# Mutating a minibinder against a DUF1064 protein

A phenylalanine projecting from a strand was the most distinctive residue of the binding site on the target, a DUF1064 domain-containing protein from Bacillaceae. The site also took in a helix bearing both nonpolar and basic side chains, and an aspartate in the loop just before it.

Target sequence: MGKAKIKSVKIKYQNHNFDSLTERDFYIYLQQNQEKLGITKIEVHPGFLLIDSFTVDCLKCSGTGKKKSIKTGNDIKCSTCKGTGKKKREEMDYTADFMTYTEDGKVNVYDVKGWANDAFPLRKKIFESKYGIRLIEVYRKAGEWIYK

Starting minibinder, 89 residues: QNIKGLSKSEKLALLFDAQRRFARLRPKVLPKDVQEVEIAMMRVQALIDNVEAVDKPSKELADLRQHVFDYLEYLLDKYEKEVAERAAQ

Modelled complex:
Amino acid sequence: MGKAKIKSVKIKYQNHNFDSLTERDFYIYLQQNQEKLGITKIEVHPGFLLIDSFTVDCLKCSGTGKKKSIKTGNDIKCSTCKGTGKKKREEMDYTADFMTYTEDGKVNVYDVKGWANDAFPLRKKIFESKYGIRLIEVYRKAGEWIYK
Amino acid sequence: QNIKGLSKSEKLALLFDAQRRFARLRPKVLPKDVQEVEIAMMRVQALIDNVEAVDKPSKELADLRQHVFDYLEYLLDKYEKEVAERAAQ
């Protein structure tokens, strides 16, 4: 087992694998308080599309799909884009930690924070602008759950 | 356009150029398409405002910034072409 696998050992609980004890503990908290919070369903590790895939012009051939053969000087297929003149930008996805459905018809999406991530503030703005709902940051401080 | 290594002012200039292009498009595209471009421009503004609190961005952040900018360019190019095609009919 490599270093990455040792560092990425998951915390198993009820057929789920969590990335941290804090994440697992929040799941337990949601389960234990399900009636009080009006929760009808808890989804673990829900996936969200942030930016659809799209195409851009291939930089190697400037969108033509062709370049000059070094050998002959004749037009040949650009190998980078395989003659299409286009390169695909893959979709951007985000996996949250939890999503709850509540009796009042609301959906709550949670990201349990344990580490600094300089991409998270921008990702949060993208999520919220696309889905129109808050992405709730969850912190554990002094035995309490803090939401931001 | 590769935005890695550009200064904040250089990124703002690219956004300003995008805003000028959009101003030409706005009266010629459907309201839903206008909204899509507006959201993409807001996201580019957010990446520019999303600060240099970090001296060096992680690869994840750098890739996300580039992706957001590329998507705005994609939308502008797409709608410019659609408008040009309609005008040619």

All structures and outcomes described here were computed, with each design judged at its predicted interface, and none was measured.

In the starting model, the binder's third helix ran across the site. Its H67, D70, Y71 and Y74 gathered around the phenylalanine, target F54, while its E60, L61 and L64 faced the target helix. The binder's second helix added contacts through R43 and L47, and the connecting loop met target D118. Each round mutated the baseline, meaning the best design up to that point.

## Round 1: E60D/L61A

The double mutant E60D/L61A ranked worse than the starting design. Binder E60 had formed a salt bridge with target R123, and binder L61 had rested against target D118 and A119. Aspartate keeps the charge with less reach, and alanine gives up most of leucine's nonpolar surface. Either shortening could have been responsible, but the variant could not be placed reliably on the target.

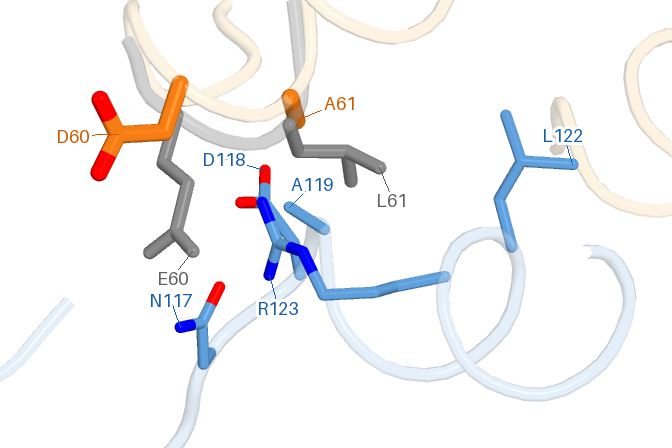
E60D/L61A near target D118, A119 and R123, with old side chains in gray, new ones in orange and target residues in blue. In every panel, a dashed line is a polar contact in that particular model; a bond that most other predictions lack is treated as absent in the text.

## Round 2: S58Y

S58Y was predicted to be damaging. The serine, in the binder's connecting loop, had been hydrogen-bonded to target D118 through both backbone and side chain. The mutant's position was uncertain, but tyrosine carries its hydroxyl at the end of a bulky ring and probably could not reproduce that close arrangement.

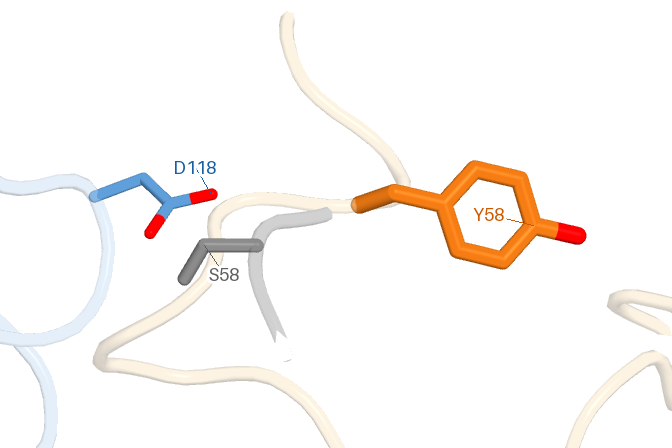
S58Y beside target D118, with the variant overlaid on the baseline pose.

## Round 3: L64K

With L64K, the design was a poorer predicted binder. This third-helix leucine had nestled among target M92, L122, R123 and I126. No dependable binding geometry emerged for lysine, which would presumably have brought a positive charge into a largely nonpolar patch, next to an arginine.

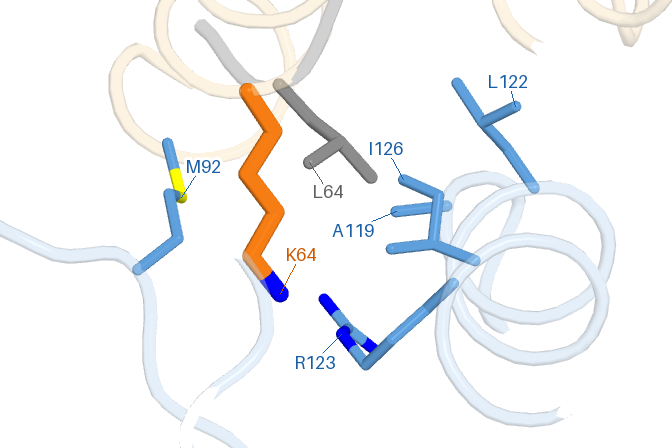
L64K among target M92, L122, R123 and I126, overlaid on the baseline pose.

## Round 4: D70N

D70N was predicted to destabilize the complex. Binder D70 had lain against target F54 and paired with target R89. Asparagine is similar in size but neutral, so loss of the salt bridge was the likely cause, although the model was too uncertain to show the new contacts.

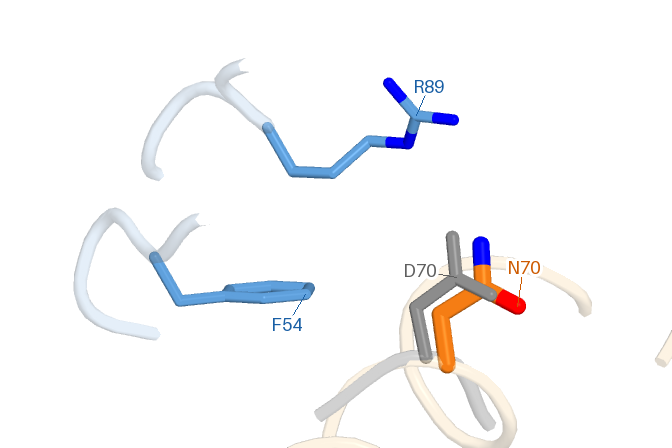
D70N with target F54 and R89.

## Round 5: Y74V

The Y74V variant was predicted to bind worse, leaving the starting design as the baseline. Binder Y74 had leaned on target F54, and without it the binder found no well-defined placement. Valine may have been too short to reach the ring, and its β-branched shape is also less suited to a helix.

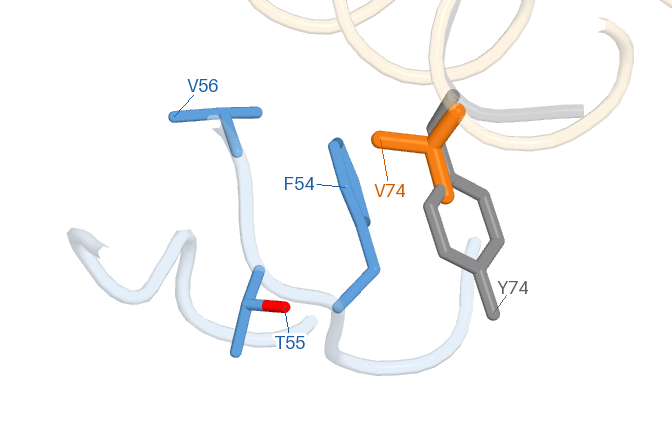
Y74V near target F54, T55 and V56.

## Round 6: D33E/D70E

The double mutant D33E/D70E ranked far better and became the baseline. Position 33, in the binder's second helix, made no consistent target contact before or after. Binder E70 retained the aspartate's contact with target F54 and its salt bridge to R89. Elsewhere, binder D63 gained a salt bridge to R89 and binder M42 met target S129, while binder H67 lost touch with target I51.

Glutamate reaches farther than aspartate and is more favorable in a helix, so the pair may have improved the fit, steadied the helices or both. Neither mutation was tested alone, and the gain could not be divided between them.

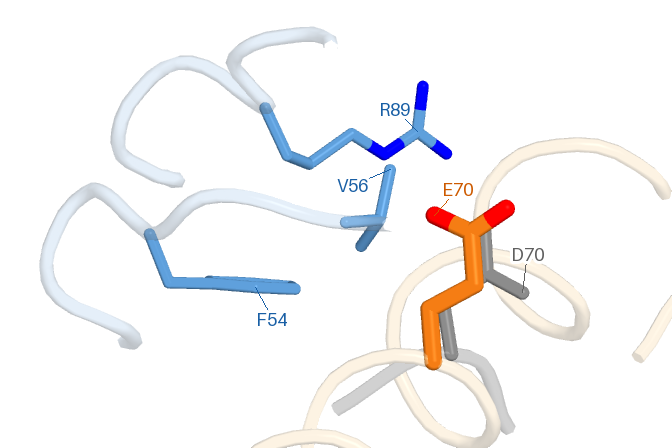
D70E with target F54, V56 and R89.

## Round 7: Y74H

Against the new baseline, Y74H was predicted to be severely damaging. The binder's tyrosine had contacted target F54, whereas the histidine's partners could not be established. Histidine is aromatic but smaller and more polar, which suggested that a ring alone was not enough here.

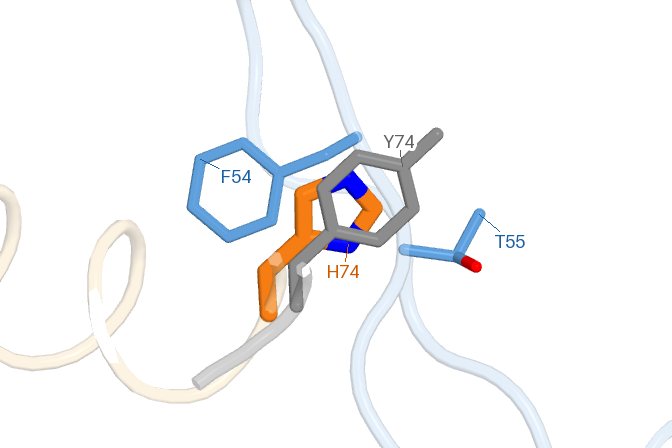
Y74H beside target F54 and T55.

## Round 8: E60H/E70D

E60H/E70D gave a far poorer predicted binder. Binder H60 hydrogen-bonded to target R123, but the glutamate's salt bridge to that residue and its contact with target A119 were gone. The restored binder D70 still engaged target F54 and R89, although the bridge from binder D63 to R89 disappeared. Weaker charge pairing with the target's arginines was a plausible explanation, with the share of each mutation unresolved.

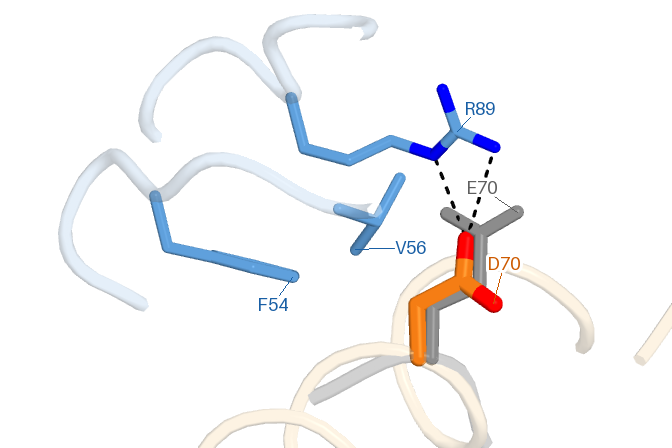
E70D with target F54, V56 and R89.

## Round 9: S58R/L64F

Together, S58R/L64F were predicted to destabilize the complex greatly. Binder S58 had hydrogen-bonded to target D118, and binder L64 had occupied the patch around target M92 and L122. Arginine can pair with aspartate and phenylalanine is nonpolar, but both are larger than the residues they replaced. Crowding at either site was possible, though no trustworthy arrangement was available to confirm it.

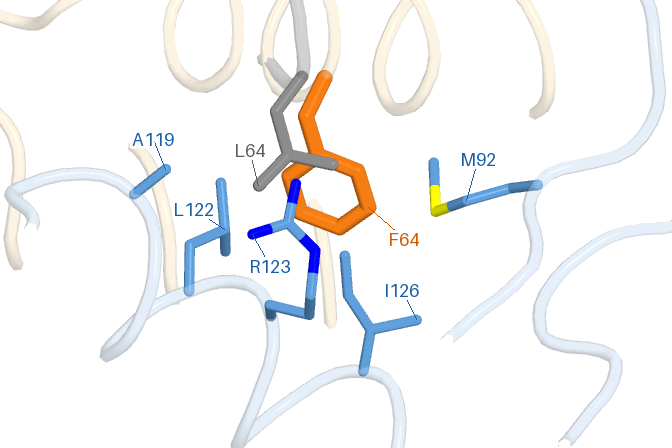
L64F among target M92, L122, R123 and I126, superimposed on the baseline pose.

## Round 10: I39L/K56T

I39L/K56T ranked far worse than the baseline. Binder I39, in the second helix, had only grazed target S129, and binder K56, in the loop, had only brushed target D118. The variant had no settled position on the target, and these marginal contacts did not explain so large a loss.

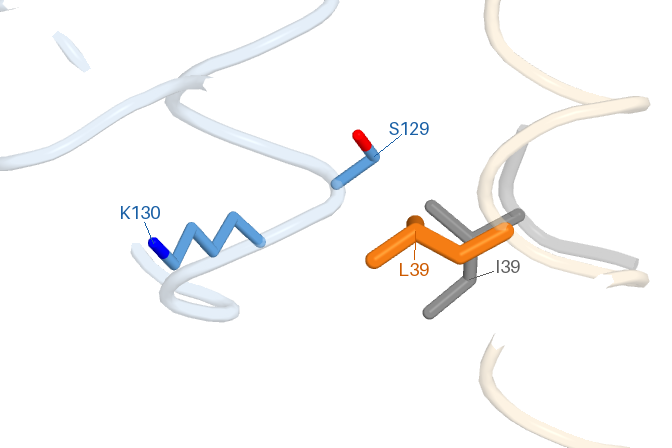
I39L near target S129 and K130.

## Round 11: L64M

The L64M variant was predicted to bind much worse. Methionine kept this binder position nonpolar, but its fit against target M92 and L122 could not be modelled with confidence. Taken with the lysine and phenylalanine variants, the result suggested that the patch favored leucine's compact, branched shape as well as its hydrophobicity.

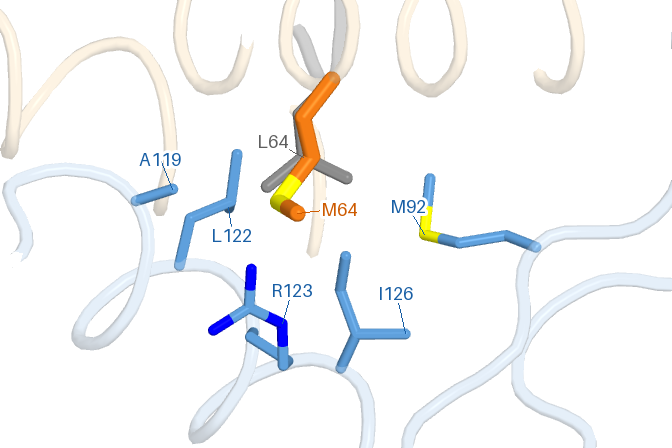
L64M among target M92, A119, L122, R123 and I126.

## Round 12: Y74K

Y74K made the design a much poorer predicted binder. A flexible, charged chain replaced the ring that had met target F54, and the binding mode became unclear. Valine, histidine and lysine had all fallen short, consistent with a need for a broad aromatic surface at this point on the third helix.

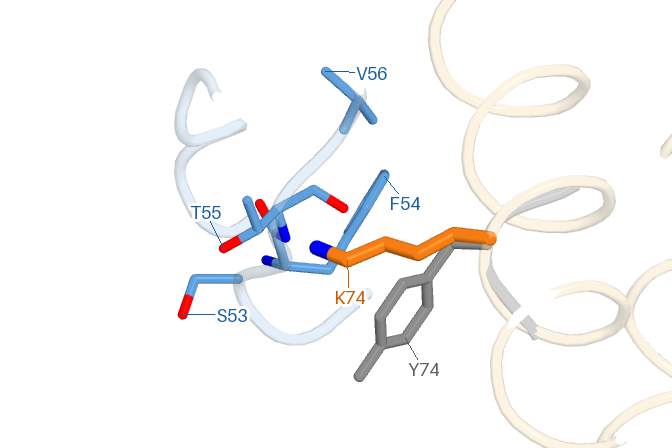
Y74K near target S53, F54, T55 and V56, overlaid on the baseline pose.

## Round 13: Q1L

Q1L was predicted to be highly damaging. The binder's first residue had made only glancing contact with target L59, and the mutant could not be positioned reliably. The contacts offered no explanation.

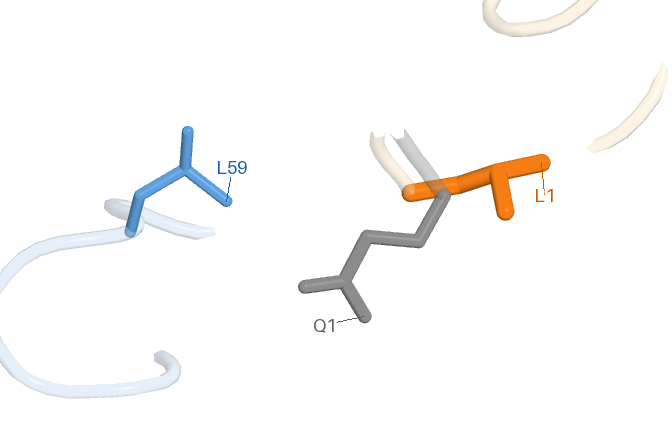
Q1L beside target L59.

## Round 14: P57I

With P57I, the design ranked far worse. Binder P57 had scarcely reached target D118, but it directly preceded the hydrogen-bonding S58. Because proline restricts the backbone, isoleucine may have loosened the loop, an idea that the uncertain model could not test.

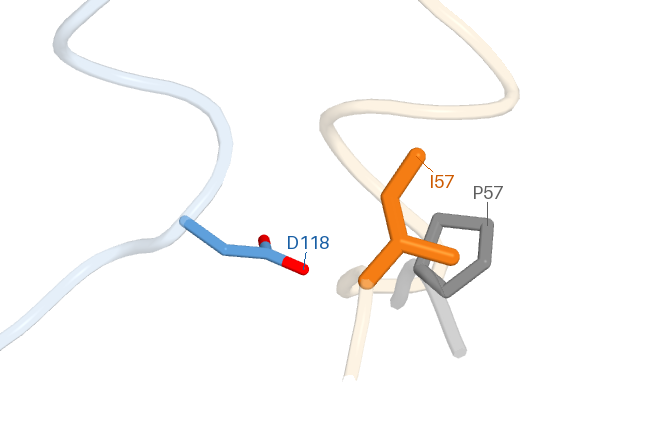
P57I near target D118, superimposed on the baseline pose.

## Round 15: K56T

On its own, K56T was predicted to destabilize the complex strongly. The loop lysine's faint contact with target D118 did not account for this, and the threonine's surroundings were unresolved. K56T was thus sufficient for a large loss like that of round 10, while the effect of I39L alone remained unknown.

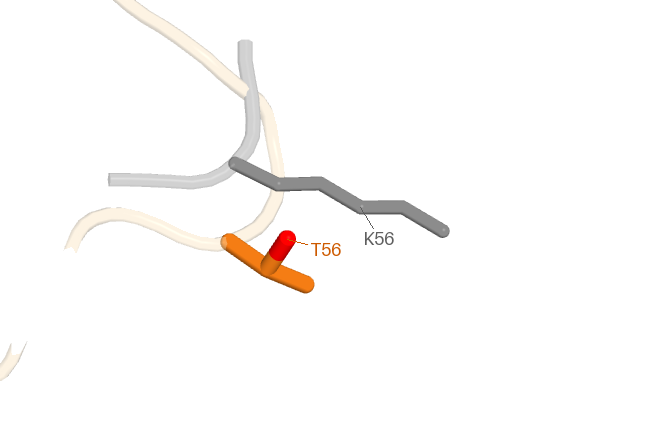
K56T, with no target residue close enough to be drawn.

## Round 16: V68T

The V68T mutant was predicted to bind far worse. In the baseline, this third-helix valine sat against target I126. Threonine has nearly the same shape but exchanges a methyl group for a hydroxyl. Its contacts could not be assigned, but burying a polar group against isoleucine would probably have been costly.

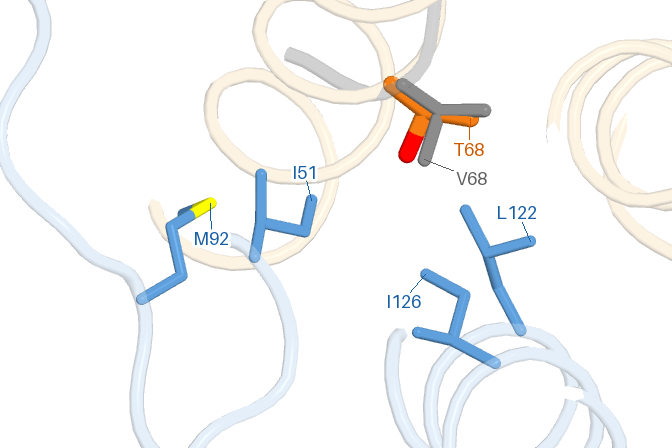
V68T among target I51, M92, L122 and I126.

## Round 17: L61V

L61V ranked much worse. Binder L61 had spanned target D118, A119 and L122 in the baseline, and the valine variant lacked a convincing fit. As may have happened with alanine in round 1, a shorter side chain probably failed to cover the start of the target helix.

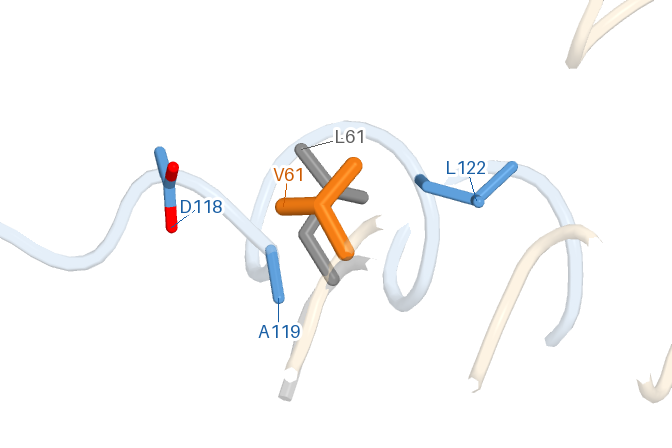
L61V with target D118, A119 and L122.

## Round 18: R43V

R43V was predicted to be highly advantageous and was kept. Binder R43, in the second helix, had lain against target I126 and hydrogen-bonded to its backbone and to target S129. Valine only skimmed those residues, but the surrounding interface changed. Binder I39 settled against target S129 and K130, and binder N50 met target L122. Meanwhile, binder L47, V54 and D63 lost their respective contacts with target L122, D118 and R89.

Removing a long, positive side chain near target K125 and K130 may have eased repulsion or let the second helix seat more comfortably. The arginine's hydrogen bonds had been a poor guide to its overall value.

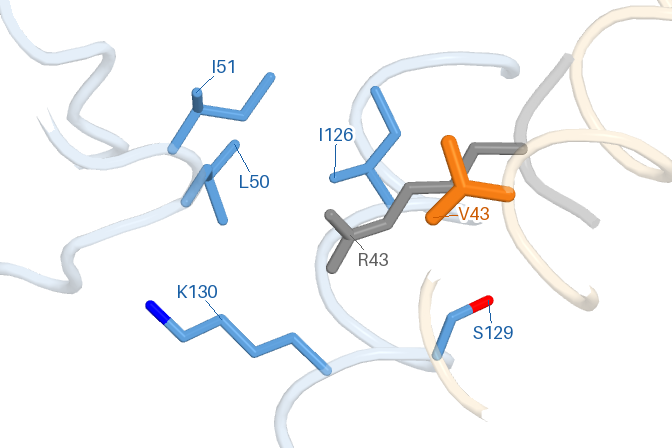
R43V near target I51, I126, S129 and K130.

## The final design: D33E/R43V/D70E

The best design carried D33E/R43V/D70E and ranked far better than the start, with a confidently predicted interface.

Final sequence: QNIKGLSKSEKLALLFDAQRRFARLRPKVLPKEVQEVEIAMMVVQALIDNVEAVDKPSKELADLRQHVFEYLEYLLDKYEKEVAERAAQ

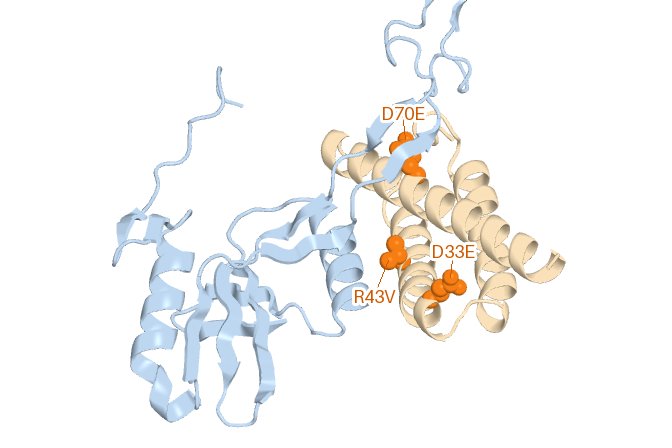
The final complex, with the target in pale blue, the binder in pale orange and the side chains changed by D33E/R43V/D70E as orange spheres.

## What the predictions favored

The binder's third helix carried most of the interface. The predictions favored leucine at binder positions 61 and 64 against target A119 and L122, nonpolar valine at 68, and tyrosine at 74 against target F54. Binder H67 and Y71 also bordered F54, but were never varied. Acidic residues suited the target's arginines, with binder E60 facing R123 and binder E70, introduced together with E33, facing R89.

In the binder's loop, the models preferred a small hydrogen-bonding serine at 58 for target D118, with K56 and P57 left intact. On the second helix they preferred valine to arginine at 43, with I39 resting on target S129 and K130.

The changes to avoid were added bulk at 58, shorter side chains at 61 or 74, polarity in the nonpolar patch, and loss of negative charge opposite the arginines. Even conservative or peripheral mutations, such as L64M and Q1L, carried large predicted penalties, so neither chemical similarity nor sparse contact made a substitution safe.